Swapping side chains in a minibinder for a hydrogenase maturation protease

The target is the hydrogenase maturation protease from Candidatus Kryptonia.

Target sequence: MKGNREKNFLIVGVGNVFRGDDAVGILIARFLKRCFKENVKIIGVETSFDELIQFFGDYDLIIFIDAIKSGEKPGKIYRLKFGVDKIPAQLEFFSTHSVGLIEYIEIAKALGKLPKELIIYGIVGKDFDVGSSISSEVRVSCKEIIREILSEIGA

Starting binder: ITREEFEEFIRELLRNRRIARAFAGMSKEELIEMIRFFIPDPQSDEELLEIARFIKELAKRKQ

Predicted complex (target, then binder):
């Protein structure tokens, strides 16, 4: 190509759809998948990244969307560029096994499999109880995250 | 969020022709699911159908 090629994007919604605000990453990914019928790979992950980690390096940009626990105001949004931004230690990202999201990303780094850019959107949740619905504070934040992601991928 | 805030957000998104085309192709059920994600209960089925028709007609015009 003559110096410009189309960027290769992966969007990963992370969480558990049966546990209140922990559904938010998956639900945003589902919304975005309806907006992009082509050209952007969009997936939900509820269990582990084991099958995906070796392919992270195939992408120009990977965006993760995850509900977090931090004790801060529900709906607060963190936008963290991995390897650039300092990830606050008090933030609790997705973990359904002994390995969490940040640990999977560190493993990909050790394997030389990071994408060119990796962004994590963290949304502070309010309620993570089984059977709970998405809180109003988190719903408001979904609009902003969708706007941000559309901007990132040039939509 | 309120119905007014939601409709304003949808108008913003539909400035993008690709998104407008995607929304124009959505089924009634898909549109209602999307509306429920942003607008908390209690919306009547009639109100949900009104909002869904609004979105679909606007999307068809914008695509």
């Amino acid at each position: 190509m003559k110096g410009n090629r189309e960027k290769n994007f992966l969007i990963v919604g992370v969480g558990n759809v049966f546990r209140g605000d922990d559904a938010v990453g998956i639900l945003i990914a589902r919304f975005l998948k309806r907006c992009f019928k082509e050209n952007v790979k969009i997936i939900g992950v509820e269990t582990s990244f084991d099958e995906l980690i070796q392919f992270f390096g195939d992408y120009d940009l990977i965006i993760f969307i995850d509900a977090i626990k931090s004790g801060e105001k529900p709906g607060k949004i963190y936008r963290l560029k991995f390897g650039v931004d300092k990830i606050p230690a008090q933030l609790e990202f997705f973990s359904t096994h002994s390995v969490g999201l940040i640990e999977y990303i560190e493993i990909a780094k050790a394997l030389g499999k990071l994408p060119k850019e990796l962004i994590i959107y963290g949304i502070v949740g309010k309620d993570f109880d089984v059977g709970s619905s998405i809180s109003s504070e988190v719903r408001v934040s979904c609009k902003e995250i969708i706007r941000e992601i559309l901007s990132e991928i040039g939509a | 969020i309120t119905r007014e805030e939601f409709e304003e957000f949808i108008r913003e998104l539909l400035r993008n022709r690709r998104i407008a085309r995607a929304f124009a192709g959505m089924s009634k059920e898909e549109l209602i699911e999307m509306i429920r994600f942003f607008i908390p209960d209690p919306q009547s089925d009639e109100e949900l159908l009104e909002i869904a028709r609004f979105i679909k007609e606007l999307a068809k015009r914008k695509q």

Every structure and binding outcome here comes from computation, and none has been measured.

What happens when the starting binder, our initial reference, takes Glu5Pro and Phe38His? The pair is predicted to weaken binding greatly, leaving no reliable pose. Glu5 only grazes the target's Lys143, but proline could disturb the binder's first helix. Phe38, in the third helix, lies against the target's Phe31 and Lys143, where histidine may be too polar.

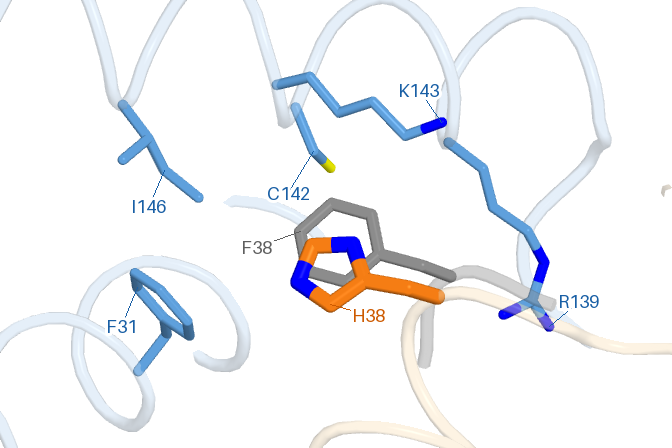
Phe38His near the target's Phe31 and Lys143, with the old side chain gray, the new one orange and target residues blue. Only one of the repeated predictions is pictured each time, with dashes for its possible hydrogen bonds; only those that persist from model to model count as bonds in the text.

How does a design with Ala22Tyr and Phe37Leu fare? It is predicted to weaken binding. In the second helix, Tyr22 keeps alanine's contact with the target's Cys35, reaches Phe36 and hydrogen-bonds to the backbone of Lys37. In the third, Leu37 still meets the target's Leu27 but trades Cys142 for Phe31, which the binder's Phe23 no longer touches. The lost packing may outweigh the new bond.

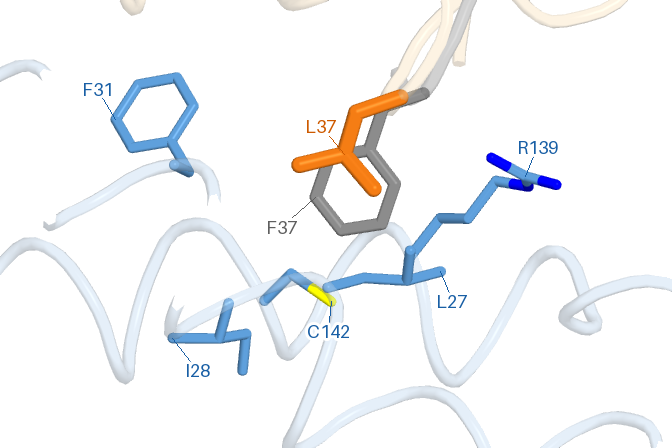
Phe37Leu among the target's Leu27, Phe31 and Cys142.

What about Glu5Lys with Phe23Lys? Together they are predicted to weaken binding sharply, and no dependable complex forms in the model. Position 5 is peripheral, while Phe23, in the second helix, covers the target's Phe31 and Cys35. Putting a charge against that nonpolar patch is the likelier problem.

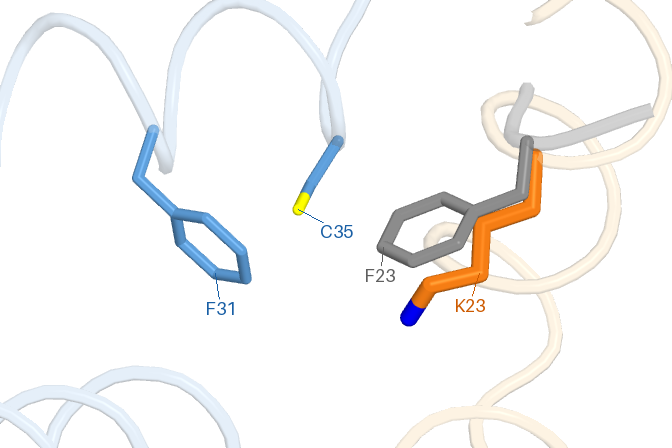
Phe23Lys beside the target's Phe31 and Cys35.

What do Phe9Trp and Arg18Trp do? These swaps are predicted to weaken binding. Phe9, in the first helix, rests on the target's Lys143, Ile146 and Arg147; tryptophan gives up Arg147, adds Phe31 and hydrogen-bonds to the Lys143 backbone. Trp18 keeps arginine's contact with the target's Phe36 and adds Asn39 and Ala155. However, the binder's Glu12, Leu13 and Phe23 each lose packing, suggesting that the larger rings displace their neighbors.

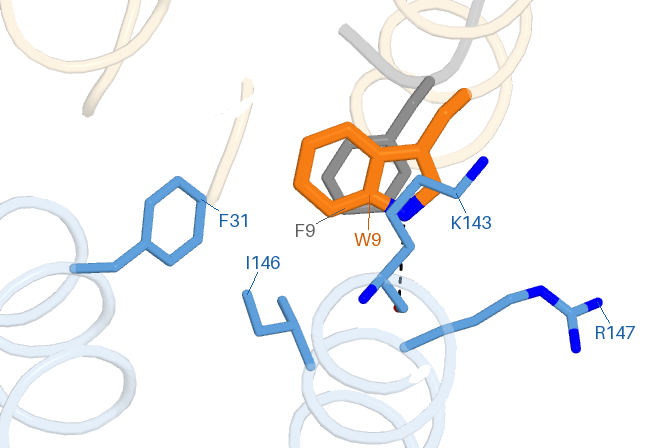
Phe9Trp with the target's Phe31, Lys143, Ile146 and Arg147.

Suppose the swaps are Glu5Val and Ile19Asp: what follows? The design is predicted to weaken binding severely, and its placement becomes uncertain. In the reference, the second helix sets Ile19 against the target's Cys35 and Leu150. Aspartate would be costly to strip of water there, though valine, a poor helix former, may also contribute.

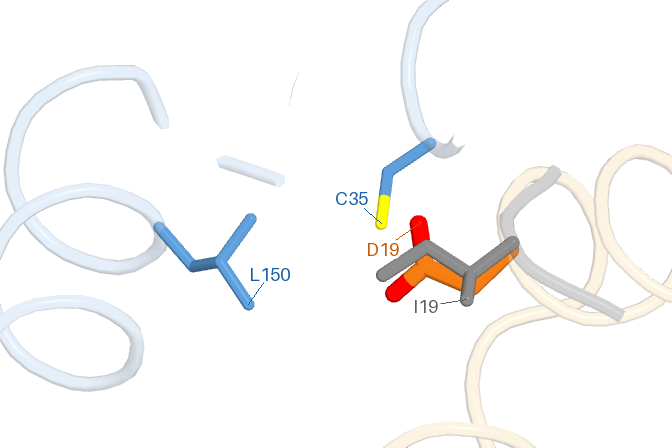
Ile19Asp, overlaid on the reference pose, with the target's Cys35 and Leu150.

How do Glu12Lys and Phe37Trp compare with the reference? They are predicted to weaken binding. Glu12, in the first helix, forms a salt bridge with the target's Arg147, and lysine replaces that attraction with neighboring like charges. Trp37 keeps the target's Leu27 and the backbone hydrogen bond to Arg139, but leaves Cys142 for Arg30. Repulsion is a natural explanation, although the shifted ring could matter too.

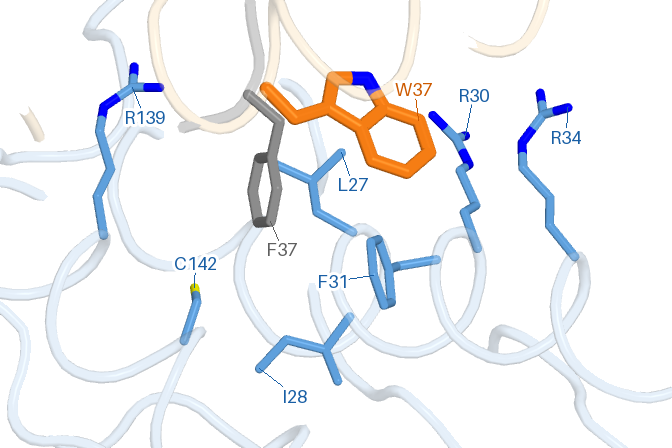
Phe37Trp near the target's Leu27, Arg30, Arg139 and Cys142.

What is the effect of Phe9Glu with Met34Lys? This combination is predicted to weaken binding drastically, with no credible pose. Phe9 covers the target's Ile146 and the flanking Lys143 and Arg147, while the third helix's Met34 touches the target's Phe31. Both swaps put charge where nonpolar packing exists, and the nearby positive residues apparently cannot compensate.

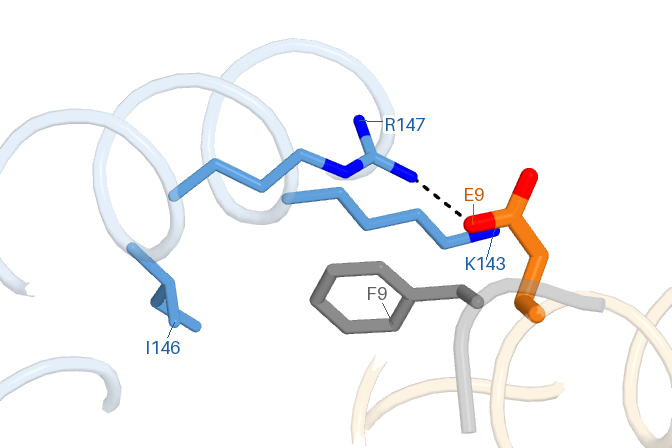
Phe9Glu beside the target's Lys143, Ile146 and Arg147.

Where do Ile1Phe and Phe9Met lead? They are predicted to weaken binding greatly, and the model cannot settle on a pose. Ile1, at the binder's tip, touches the target's Val140 and Lys143. Both replacements remain hydrophobic, so shape may be the issue: a ring could crowd the tip, and methionine lacks the flat face that Phe9 offers the target's Lys143, Ile146 and Arg147.

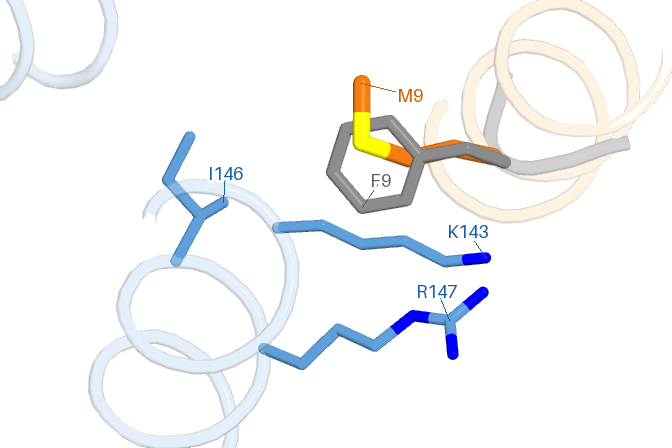
Phe9Met with the target's Lys143, Ile146 and Arg147.

And if Phe9Ile is paired with Phe23Leu? Again the swaps are predicted to weaken binding sharply, leaving no trustworthy pose. The design removes the rings that meet the target's two contacted helices, around Ile146 and Phe31 respectively. Smaller aliphatic side chains may leave gaps, but the pair does not reveal which loss matters more.

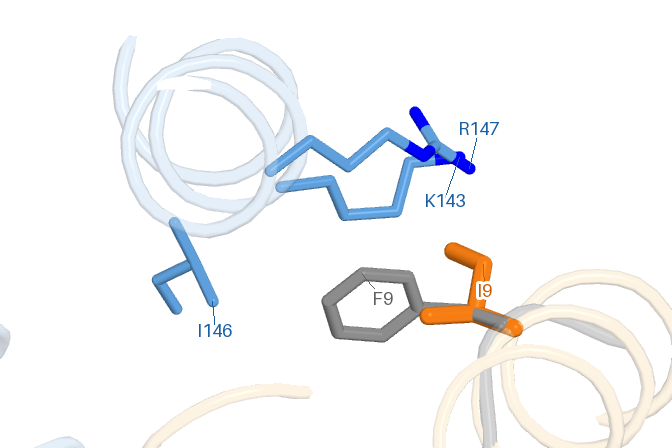
Phe9Ile, superimposed on the reference pose, near the target's Lys143, Ile146 and Arg147.

What comes of Ala22Asn and Pro40Gly? This design is predicted to strengthen binding, and it becomes the reference. Where alanine simply touches the target's Cys35, Asn22 hydrogen-bonds to its backbone and rests against Lys37. An amide suits the exposed backbone at a helix end. Loop position 40 only skims the target's Arg139 either way, but glycine may let the chain adjust: the binder's Arg36 gains a backbone hydrogen bond to Arg139, although its Ile19 loses the target's Leu150.

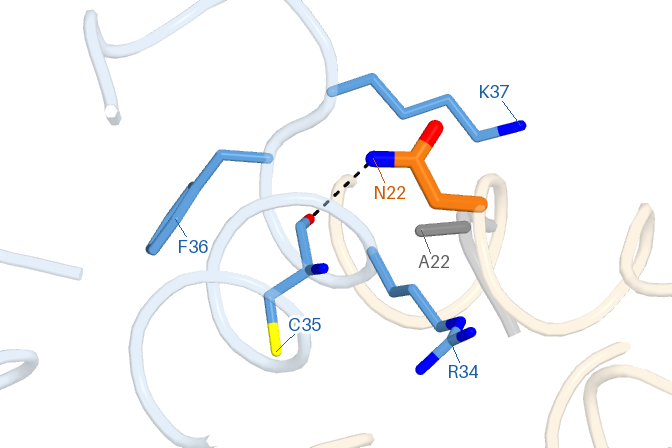
Ala22Asn beside the target's Cys35, Phe36 and Lys37.

How does this reference respond to Leu13Phe and Met34Tyr? The swaps are predicted to weaken binding severely, and no convincing pose remains. Leu13 and Met34 both touch the target's Phe31, from the binder's first and third helices. Rigid rings at these positions may overfill the space around it.

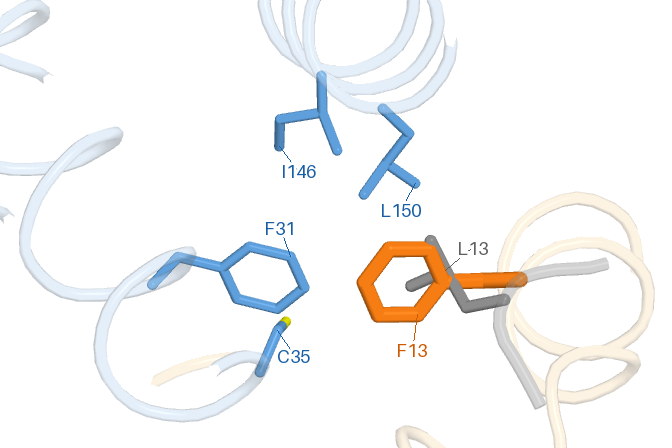
Leu13Phe near the target's Phe31, Ile146 and Leu150.

What about Asn22Asp together with Ile39Phe? The pair is predicted to weaken binding greatly. Asp22 forms a salt bridge with the target's Arg34 but gives up Lys37 and the Cys35 backbone bond, plausibly because aspartate has no side-chain hydrogen to donate. Position 39 stays marginal, while the binder's Phe9 loses the target's Ile146 and its Phe23 loses Cys35.

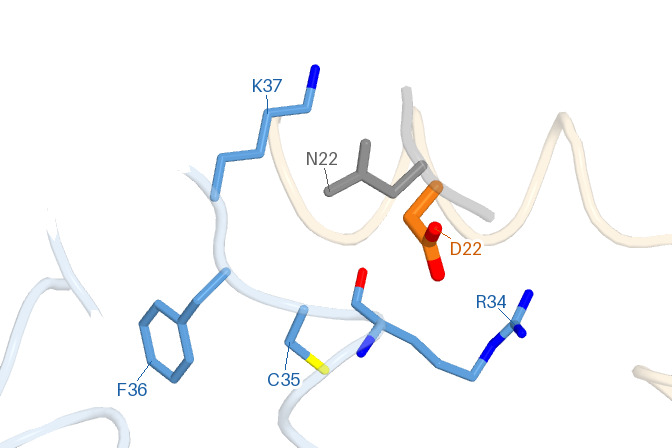
Asn22Asp with the target's Arg34, Cys35 and Lys37.

What do Leu13Ile and Phe38Leu bring? They are predicted to strengthen binding, so both carry forward into a new reference. Ile13 keeps the target's Phe31 and adds Leu150, while Leu38 keeps Phe31 but releases Lys143 and Ile146. The binder's Ile19 now reaches the target's Leu150 and Ala155, though its Arg36 loses the bond to Arg139. A smaller residue at 38 may let the helices settle better, but neither swap is tested alone.

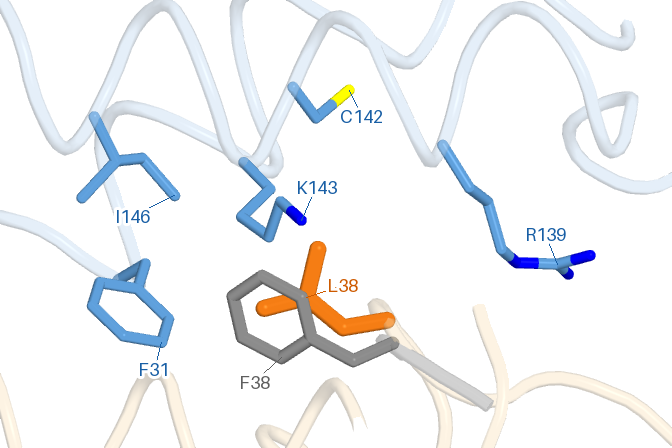
Phe38Leu among the target's Phe31, Lys143 and Ile146.

How do Glu30Arg and Leu38Arg perform? This design is predicted to weaken binding drastically and has no reliable pose. The binder's Glu30, in the third helix, forms a salt bridge with the target's Arg34, and Leu38 lies on the target's Phe31. Arginines would probably bring repulsion to the former site and buried charge to the latter.

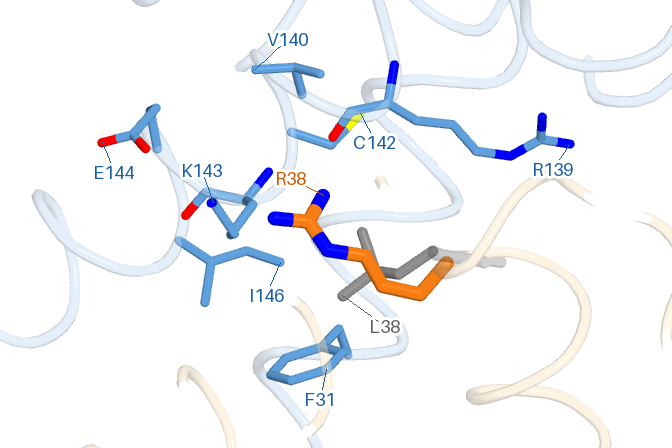
Leu38Arg, placed on the reference pose, near the target's Phe31, Arg139 and Lys143.

What follows from Ile39Val and Asp45Glu? They are predicted to leave binding about the same, and the reference stays. Either residue at 39 merely brushes the target's Arg139, and position 45, in the fourth helix, makes no lasting contact. The binder's Ile19 loses the target's Ala155, apparently at little cost.

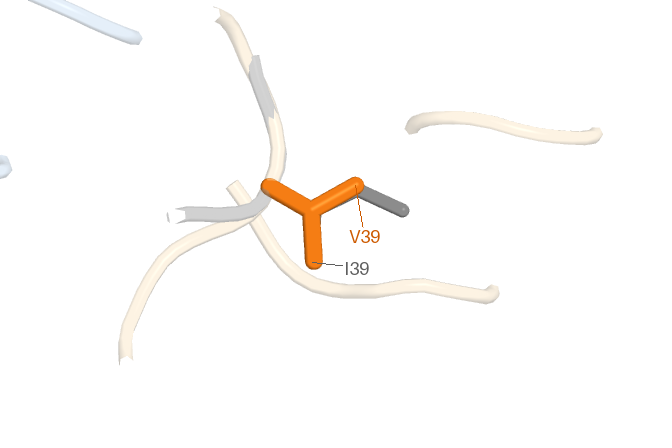
Ile39Val, with no target residue close enough to draw.

What happens with Phe23Tyr and Glu30Gln? Despite their chemical modesty, these swaps are predicted to weaken binding sharply. Tyr23 retains the target's Cys35 but loses Phe31 and Arg34; Gln30 still touches Arg34, without the salt bridge. The binder's Ile19 also slips off the target's Leu150 and Ala155. A poorly accommodated hydroxyl, the missing charge, or both could be responsible.

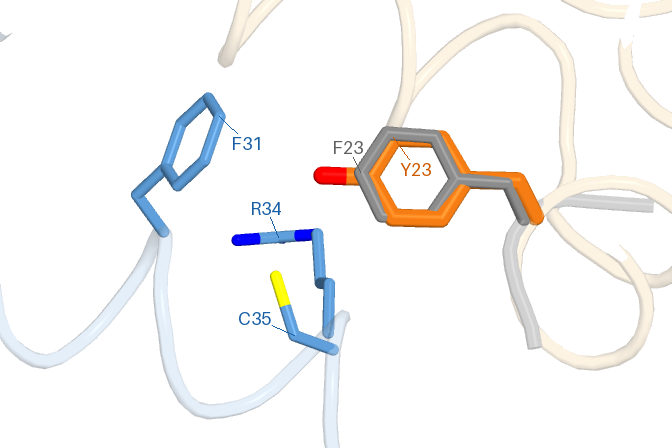
Phe23Tyr with the target's Phe31, Arg34 and Cys35.

How does the design carrying Phe23Trp and Met26Leu fare? It is predicted to strengthen binding and takes over as the reference. Trp23 still covers the target's Phe31 and Cys35, and replaces packing on Arg34 with a hydrogen bond to its backbone. Leu26, in a loop, touches Arg34 as methionine does. The binder's Phe37 gains the target's Ile134 and Ile146, and its Leu38 gains a backbone hydrogen bond to Lys143. Tryptophan's broad ring and donor nitrogen seem well matched here, though leucine may share the credit.

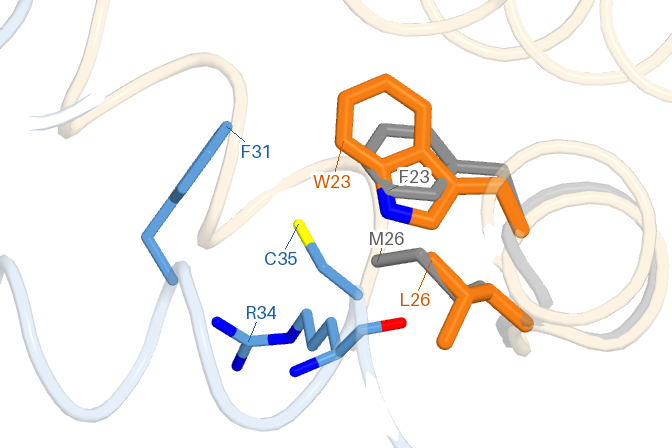
Phe23Trp and Met26Leu beside the target's Phe31, Arg34 and Cys35.

What results from Phe9Lys and Glu33Arg? They are predicted to weaken binding severely, leaving the pose unresolved. Lysine replaces the ring lying between the target's Lys143 and Arg147, and arginine removes the third helix's salt bridges to the target's Arg30 and Arg34. Both probably bring positive charge too close to positive charge.

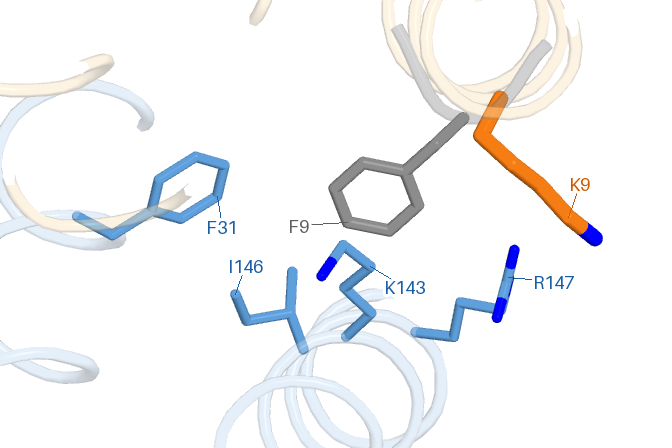
Phe9Lys, overlaid on the reference pose, with the target's Lys143, Ile146 and Arg147.

And what of Arg18Asp with Phe37Thr? The combination is predicted to weaken binding greatly. Position 18 has no stable target contact before or after. Thr37 keeps the target's Leu27, Phe31 and the backbone bond to Arg139, but loses Ile28, Ile134, Cys142 and Ile146. The binder's Asn22 also loses its hold on the target's Cys35 and Lys37. An underfilled pocket is the likeliest cause.

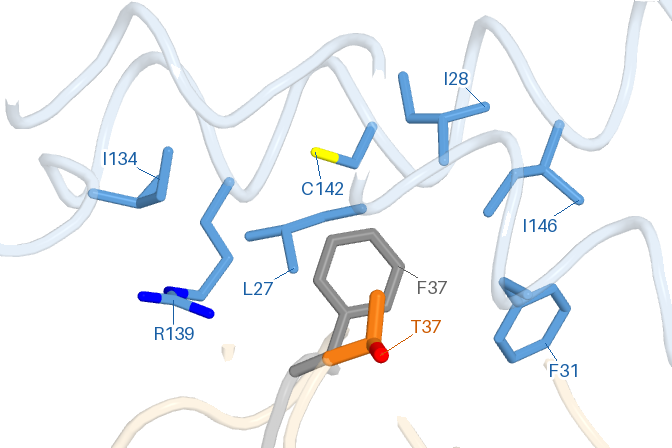
Phe37Thr among the target's Leu27, Ile28, Phe31, Ile134, Cys142 and Ile146.

The best design overall carries Leu13Ile, Ala22Asn, Phe23Trp, Met26Leu, Phe38Leu and Pro40Gly. It is predicted to bind far more strongly than the starting binder, with a confidently modelled interface.

Final binder: ITREEFEEFIREILRNRRIARNWAGLSKEELIEMIRFLIGDPQSDEELLEIARFIKELAKRKQ

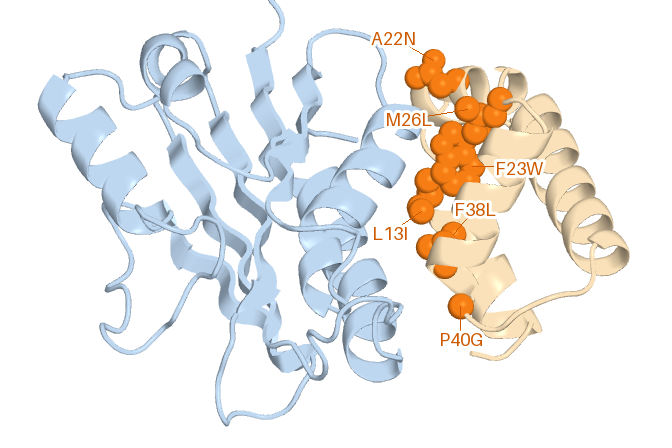
The whole final complex, with the target pale blue, the binder pale orange and side chains that differ from the start as orange spheres.

What does this target want from a binder? Since every swap comes paired with another, preferences at single positions are inferences. The predictions favor well-fitted hydrophobic packing across the target's two contacted helices. Phenylalanine at binder position 9 covers the target's Lys143, Ile146 and Arg147, and phenylalanine at 37 fills the pocket lined by Leu27, Ile28, Phe31, Ile134, Cys142 and Ile146. Around the target's Phe31, Cys35 and Leu150, the favored binder residues are Ile13, Ile19, Trp23, Met34 and Leu38.

At the edges, the predictions favor hydrogen bonds from the binder's Asn22 and Trp23 to the backbone of the target's Cys35 and Arg34. They also favor keeping binder glutamates at 12, 30 and 33, facing the target's Arg147, Arg34 and Arg30. They disfavor positive charge at those positions, charge within the hydrophobic patch, rings at 13 and 34 together, and the replacements tried for Phe9 and Phe37, whether larger or smaller.